# Nanobody mutants against an Lrp/AsnC ligand binding domain

The target was the Lrp/AsnC ligand binding domain-containing protein from a Paracoccaceae bacterium.

Target sequence: MHCVFVQFRCTPGRTYEVATAIYDREIVSELFSTSGEWDLIAKVYVPDGADIGHYLSENLFDVPGISRTLTTMTFKAF

Starting nanobody binder, numbered sequentially along the chain: QVQLVESGGGLVQAGGSLRLSCAASGFTSSIIAMHWYRQAPGKEREWVAAINWRKGSTHYADSVKGRFTISRDNAKNTVYLQMNSLKPEDTAVYYCNVKVLISPLEMEAYWGQGTQVTVSS

Predicted starting complex, target first:
């Protein structure tokens, strides 16, 4: 498993509805609402050998109400 | 430059059918998903249906399940909405929405201009 962080921008006024739908996809280990440009951040474990973009696109990014995402790769946990 | 062109809207009697189309162009990367939304006068825009582009899996709002079918043609970057058993409450402007990977780690969604569907009783 490889850990990535995904930030989401949501349709205004619908962040908690979108967060519930994201969490229900059962691939997100932690999900938080955030201040600033982004509305949510998720910690996601991607299977080793999977294409990260395809994995997230197939399982997560088709949730209604997500308008933008930014995926941040990680390499080592401390 | 990302462009979405909706078509197929019109006037139809209750119980009738329409097929909407939305063609996406003007991007150099992968489509993630396409959605249909609708907005009736004086109401908030509501989600109607989605299709995941790679998996082909489909999802529907409860209000349209069993009546509407979303499908795609990957070669034409086009999504369809077959609307059967139409009711006056389906009257709305229908909007296409496309989610695109604009870089390997970044997704953005784009909206079409909409197509009017009017269902008379």
């Amino acid at each position: 498993m490889h850990c990535v962080f995904v930030q989401f921008r949501c349709t205004p006024g619908r962040t908690y509805e979108v967060a519930t739908a994201i969490y229900d996809r059962e691939i997100v280990s932690e999900l938080f609402s955030t201040s600033g440009e982004w509305d949510l951040i998720a910690k996601v474990y991607v299977p080793d050998g999977a294409d990260i973009g395809h994995y997230l696109s197939e399982n997560l990014f088709d949730v209604p109400g997500i308008s933008r995402t930014l995926t941040t790769m990680t390499f080592k946990a401390f | 430059q990302v462009q979405l062109v909706e078509s197929g809207g019109g006037l139809v009697q209750a119980g009738g059918s329409l097929r909407l189309s939305c063609a996406a162009s003007g991007f150099t990367s992968s489509i993630i998903a396409m959605h249909w939304y609708r907005q009736a006068p004086g109401k908030e825009r509501e989600w109607v249906a989605a299709i995941n582009w790679r998996k082909g899996s489909t999802h529907y709002a409860d209000s349209v399940k069993g009546r509407f079918t979303i499908s795609r043609d990957n070669a034409k970057n086009t999504v369809y909405l077959q609307m059967n058993s139409l009711k006056p409450e389906d009257t709305a402007v229908y909007y296409c929405n496309v989610k695109v990977l604009i870089s390997p780690l970044e997704m953005e969604a784009y909206w079409g201009q909409g197509t009017q569907v009017t269902v008379s009783s």

All structures and effects on binding below were computed predictions, not measurements.

## A to S at position 109

The mutant with A to S at position 109, in CDR3, was predicted to bind worse than the parent sequence. A109 had packed against target S67 and shared a backbone hydrogen bond with it. Serine kept both and added a hydrogen bond to the S67 backbone, while binder E108 gained a salt bridge to target R68. These gains did not explain the decline.

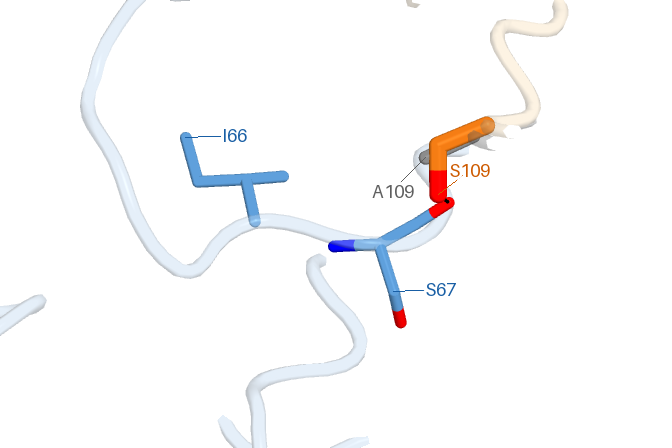
A to S at position 109 beside target I66 and S67, with the old side chain gray, the new one orange and target residues blue. The close-ups each come from a single predicted structure, whose polar contacts are dashed; only those that persist from model to model count as bonds in the text.

## M to L at position 107

With M to L at position 107, in CDR3, the modelled interface was worse than that of the parent sequence. Methionine had touched target F61 and I66 through T69, and its backbone hydrogen-bonded to T69. The shorter, branched leucine kept those bonds but lost I66 and S67. Binder K99 also lost its hydrogen bond to the target F61 backbone. These losses may have outweighed new polar contacts from binder R54 and E108.

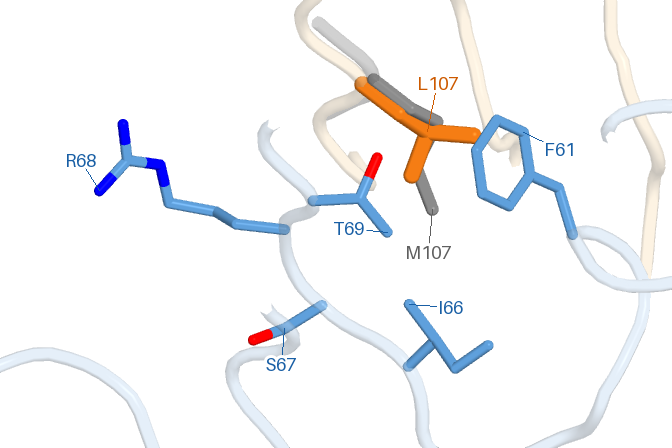
M to L at position 107, with target F61 and I66 through T69.

## M to R at position 107

Predicted binding was severely impaired by M to R at position 107. The model could not place this mutant reliably, so there were no new contacts to interpret. A positive charge was probably ill suited to the site methionine had occupied, against hydrophobic target F61 and I66 and beside positive R68.

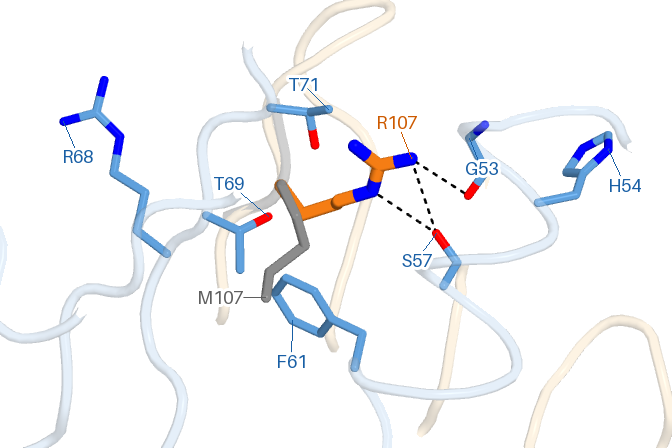
M to R at position 107, with target residues including F61, R68 and T69.

## K to G at position 99

For K to G at position 99, in CDR3, predicted affinity was higher than for the parent sequence. Lysine had hydrogen-bonded to the backbones of target F61 and V63 and rested on I66. Glycine made no lasting contact, and binder M107 stopped touching target S67. The contacts alone did not explain the gain. Burying a charged lysine may have cost more than its bonds repaid, or glycine may have let the loop settle. This mutant became the parent sequence.

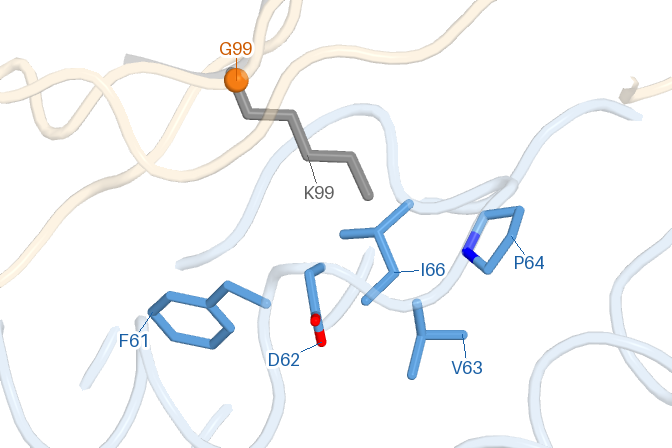
K to G at position 99, with target F61 through P64 and I66.

## N to F at position 52

N to F at position 52, in CDR2, sent predicted binding far below that of the parent sequence. Asparagine had hydrogen-bonded to target D62 and to the backbones of target S57 and E58. No dependable bound structure emerged with phenylalanine, whose bulky ring could supply none of those bonds and probably fitted this polar site poorly.

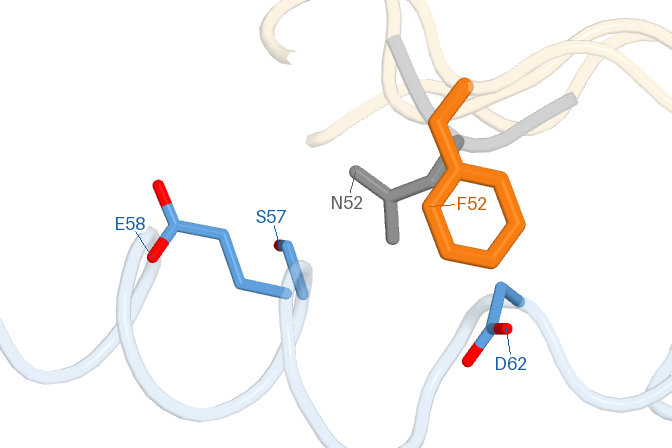
N to F at position 52, with target S57, E58 and D62.

## M to A at position 107

The mutant with M to A at position 107 was predicted to bind about as well as the parent sequence. Alanine lost target I66 but still touched F61 and T69 and kept the backbone hydrogen bonds to T69. Binder L101 gained contact with target F61. With G99 present, a long side chain seemed dispensable here. M107 was retained.

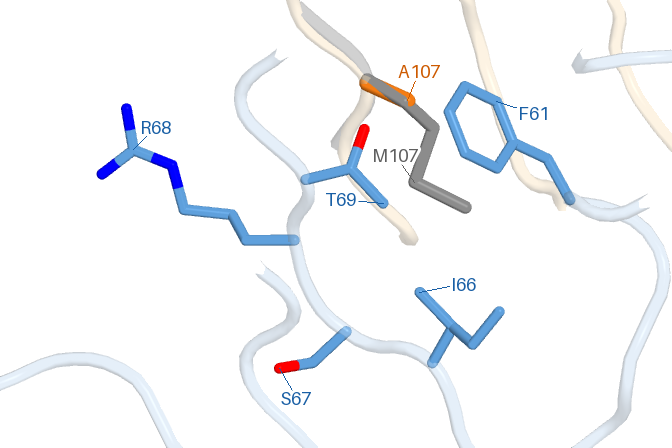
M to A at position 107, with target F61 and I66 through T69.

## N to Q at position 52

The interface modelled for N to Q at position 52 roughly equalled that of the parent sequence. Glutamine kept the hydrogen bonds to target D62 and the E58 backbone but lost the one to S57. Binder R54 stopped packing on target E58, while binder L101 reached target F61. The longer amide apparently preserved enough of the polar network, but was not adopted.

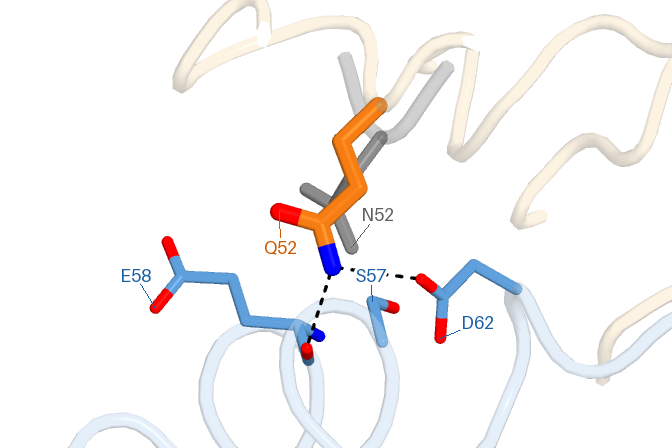
N to Q at position 52, with target S57, E58 and D62.

## L to I at position 105

Predicted binding was essentially unchanged by L to I at position 105, in CDR3. Leucine had lain against target T71 and M73, with a backbone hydrogen bond to T71. Isoleucine kept both T71 interactions and lost M73, while binder L101 again reached target F61. The M73 contact therefore looked expendable. The parent sequence kept L105.

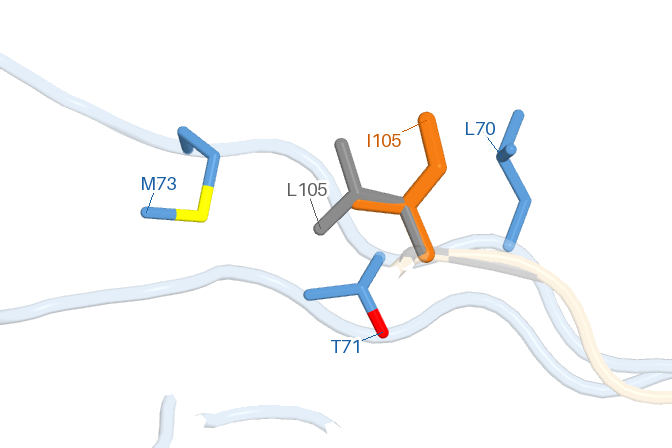
L to I at position 105, with target L70, T71 and M73.

## K to Y at position 55

For K to Y at position 55, in CDR2, computed affinity was much lower than for the parent sequence. Tyrosine packed on target E58, as lysine had, and added a hydrogen bond to it. However, binder N52 lost its bonds to the target S57 and E58 backbones. The ring may have disturbed the seating of CDR2, and removing a positive charge beside an acidic patch may have added to the cost.

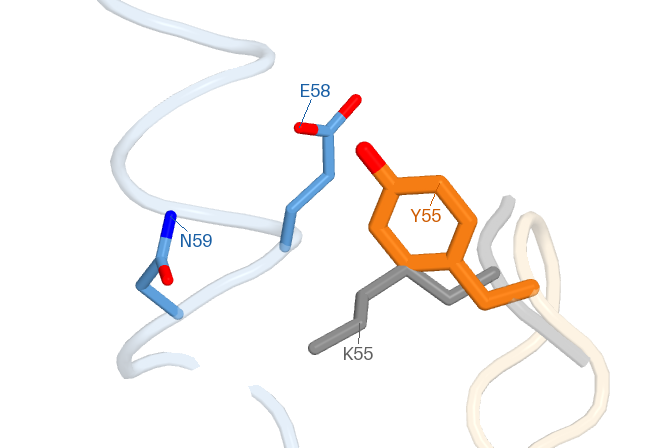
K to Y at position 55, with target E58 and N59.

## N to L at position 52

N to L at position 52 cut predicted binding sharply. Leucine touched target E58 and D62 but made none of asparagine's hydrogen bonds. Binder H59 gained a bond to target D62, yet binder H35, R54 and M107 each lost an interaction, with target P64, E58 and T69 respectively. Since leucine is close to asparagine in size, the result suggested that polarity mattered here.

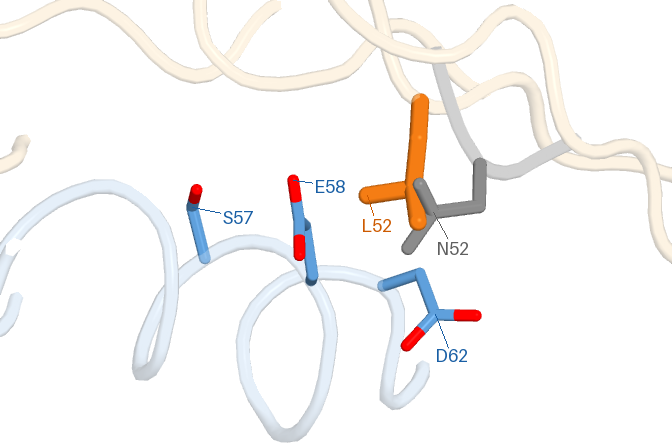
N to L at position 52, with target S57, E58 and D62.

## L to F at position 105

The mutant with L to F at position 105 was expected to bind about as well as the parent sequence. Like leucine, phenylalanine packed on target T71 and M73 and kept the backbone bond to T71. The site apparently accepted hydrophobic side chains of several shapes without rewarding extra bulk, and L105 stayed.

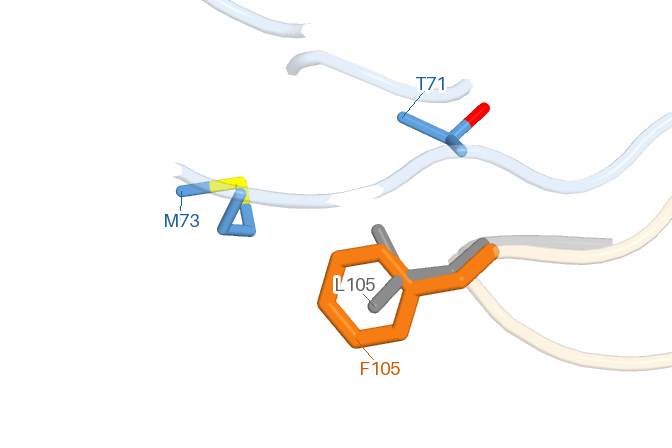
L to F at position 105, with target T71 and M73.

## A to R at position 33

With A to R at position 33, in CDR1, the modelled interface was poorer than that of the parent sequence. Arginine kept alanine's contact with target D62 and added hydrogen bonds to the target F61 and I66 backbones. Binder H35 also gained one to the D62 backbone. Binder N52, however, lost its bond to target S57 and its packing on D62, suggesting that the large side chain had unsettled its neighbor.

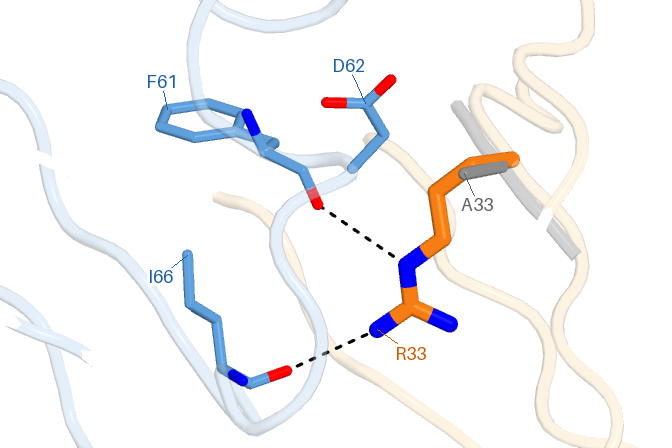
A to R at position 33, with target F61, D62 and I66.

## S to T at position 30

Predicted binding was unaffected by S to T at position 30, in CDR1. Neither residue made a persistent contact with the target, so the added methyl group probably had little to act on. The mutation was not carried forward.

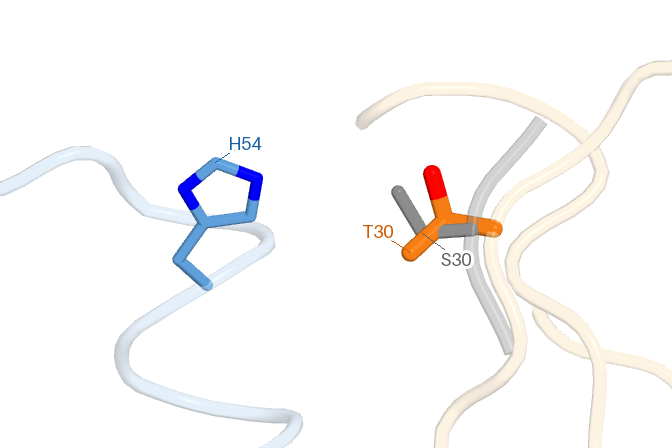
S to T at position 30, with target H54.

## N to R at position 52

For N to R at position 52, predicted affinity was lower than for the parent sequence. Arginine formed a salt bridge with target D62 but gave up the bonds to the S57 and E58 backbones and came close to the like-charged target R25. Binder E44 lost its salt bridge to target R14, and binder R54 no longer packed on target H54 or E58. Pairing with D62 apparently could not replace a well-placed neutral amide.

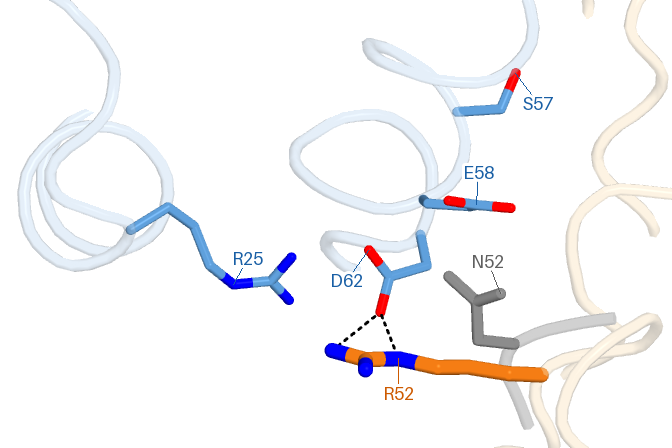
N to R at position 52, with target R25, S57, E58 and D62.

## M to L at position 107, with G99 present

M to L at position 107 left predicted binding level with the parent sequence, which now carried G99. Leucine lost target I66 but kept F61, T69 and the backbone bonds. Its earlier penalty may have depended on disturbing binder K99, an example of how one mutation can act differently in two backgrounds. M107 remained in place.

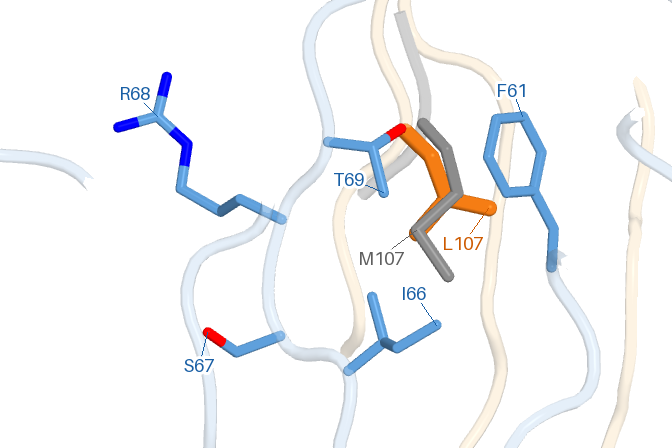
M to L at position 107, with target F61 and I66 through T69.

## A to G at position 109

The mutant with A to G at position 109 was predicted to bind worse than the parent sequence. Glycine kept the backbone hydrogen bond to target S67 but lost the packing against it, and may have loosened the backbone. Given that serine had also fared worse, a small nonpolar methyl group seemed to suit this position.

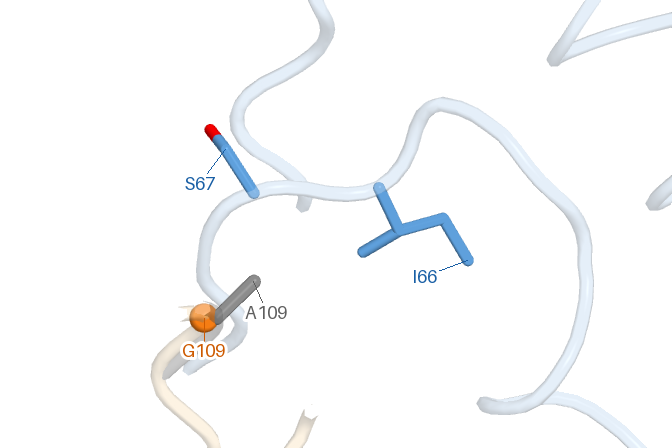
A to G at position 109, with target I66 and S67.

## I to V at position 32

With I to V at position 32, in CDR1, the modelled interface was better than that of the parent sequence. Both residues packed on target S57 and F61, so the contacts did not account for the gain. Valine, one carbon smaller, may have fitted more comfortably. This mutation was kept.

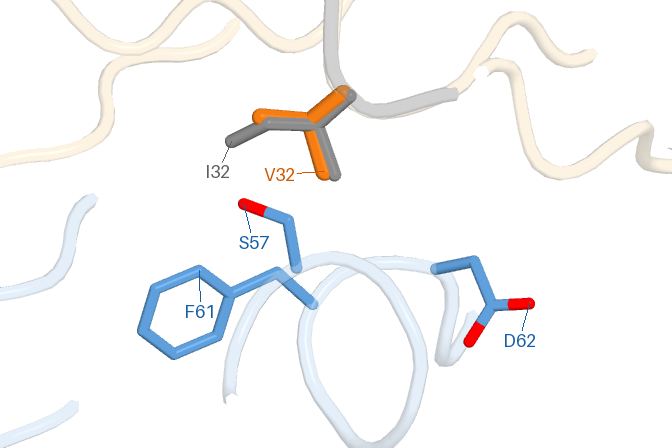
I to V at position 32, with target S57, F61 and D62.

## The final design and what the target favors

The best design combined K to G at position 99 with I to V at position 32. Its interface was modelled with confidence, and it was predicted to bind far better than the starting nanobody.

Final sequence: QVQLVESGGGLVQAGGSLRLSCAASGFTSSIVAMHWYRQAPGKEREWVAAINWRKGSTHYADSVKGRFTISRDNAKNTVYLQMNSLKPEDTAVYYCNVGVLISPLEMEAYWGQGTQVTVSS

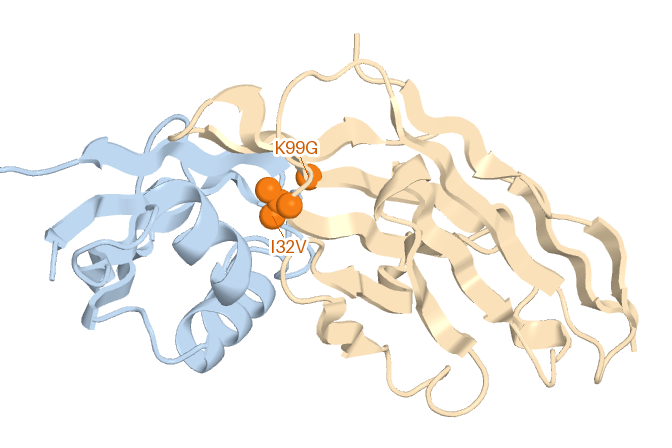
The whole final complex, with the target pale blue, the binder pale orange and side chains that differ from the start as orange spheres.

The predictions favored a neutral amide at binder position 52, hydrogen-bonding to target D62 and the backbone around E58. Asparagine or glutamine served, whereas hydrophobic residues were very costly and arginine also fell short. Nearby, binder R54 and K55 faced acidic target E58, and lysine was strongly preferred to tyrosine at 55.

Along the target strand from S67 to T71, the models favored backbone hydrogen bonds from binder positions 105, 107 and 109. Position 105 accepted leucine, isoleucine or phenylalanine, and position 109 did best with alanine. Position 107 accepted methionine, leucine or alanine once G99 was present, while arginine, tried only alongside K99, was highly unfavorable.

Around target F61 and D62, the predictions favored compact binder residues: valine at 32, alanine at 33 and glycine at 99. Other contacts in the final model were never mutated, so their importance remained untested. They included binder L101 on target G53 and F61, H35 and W47 on target P64, Y37 bonded to the target G65 backbone, and salt bridges from binder E44 and E106 to target R14 and R68. Overall, the predictions argued against adding bulk or extra hydrogen bonds at the expense of those made by binder N52.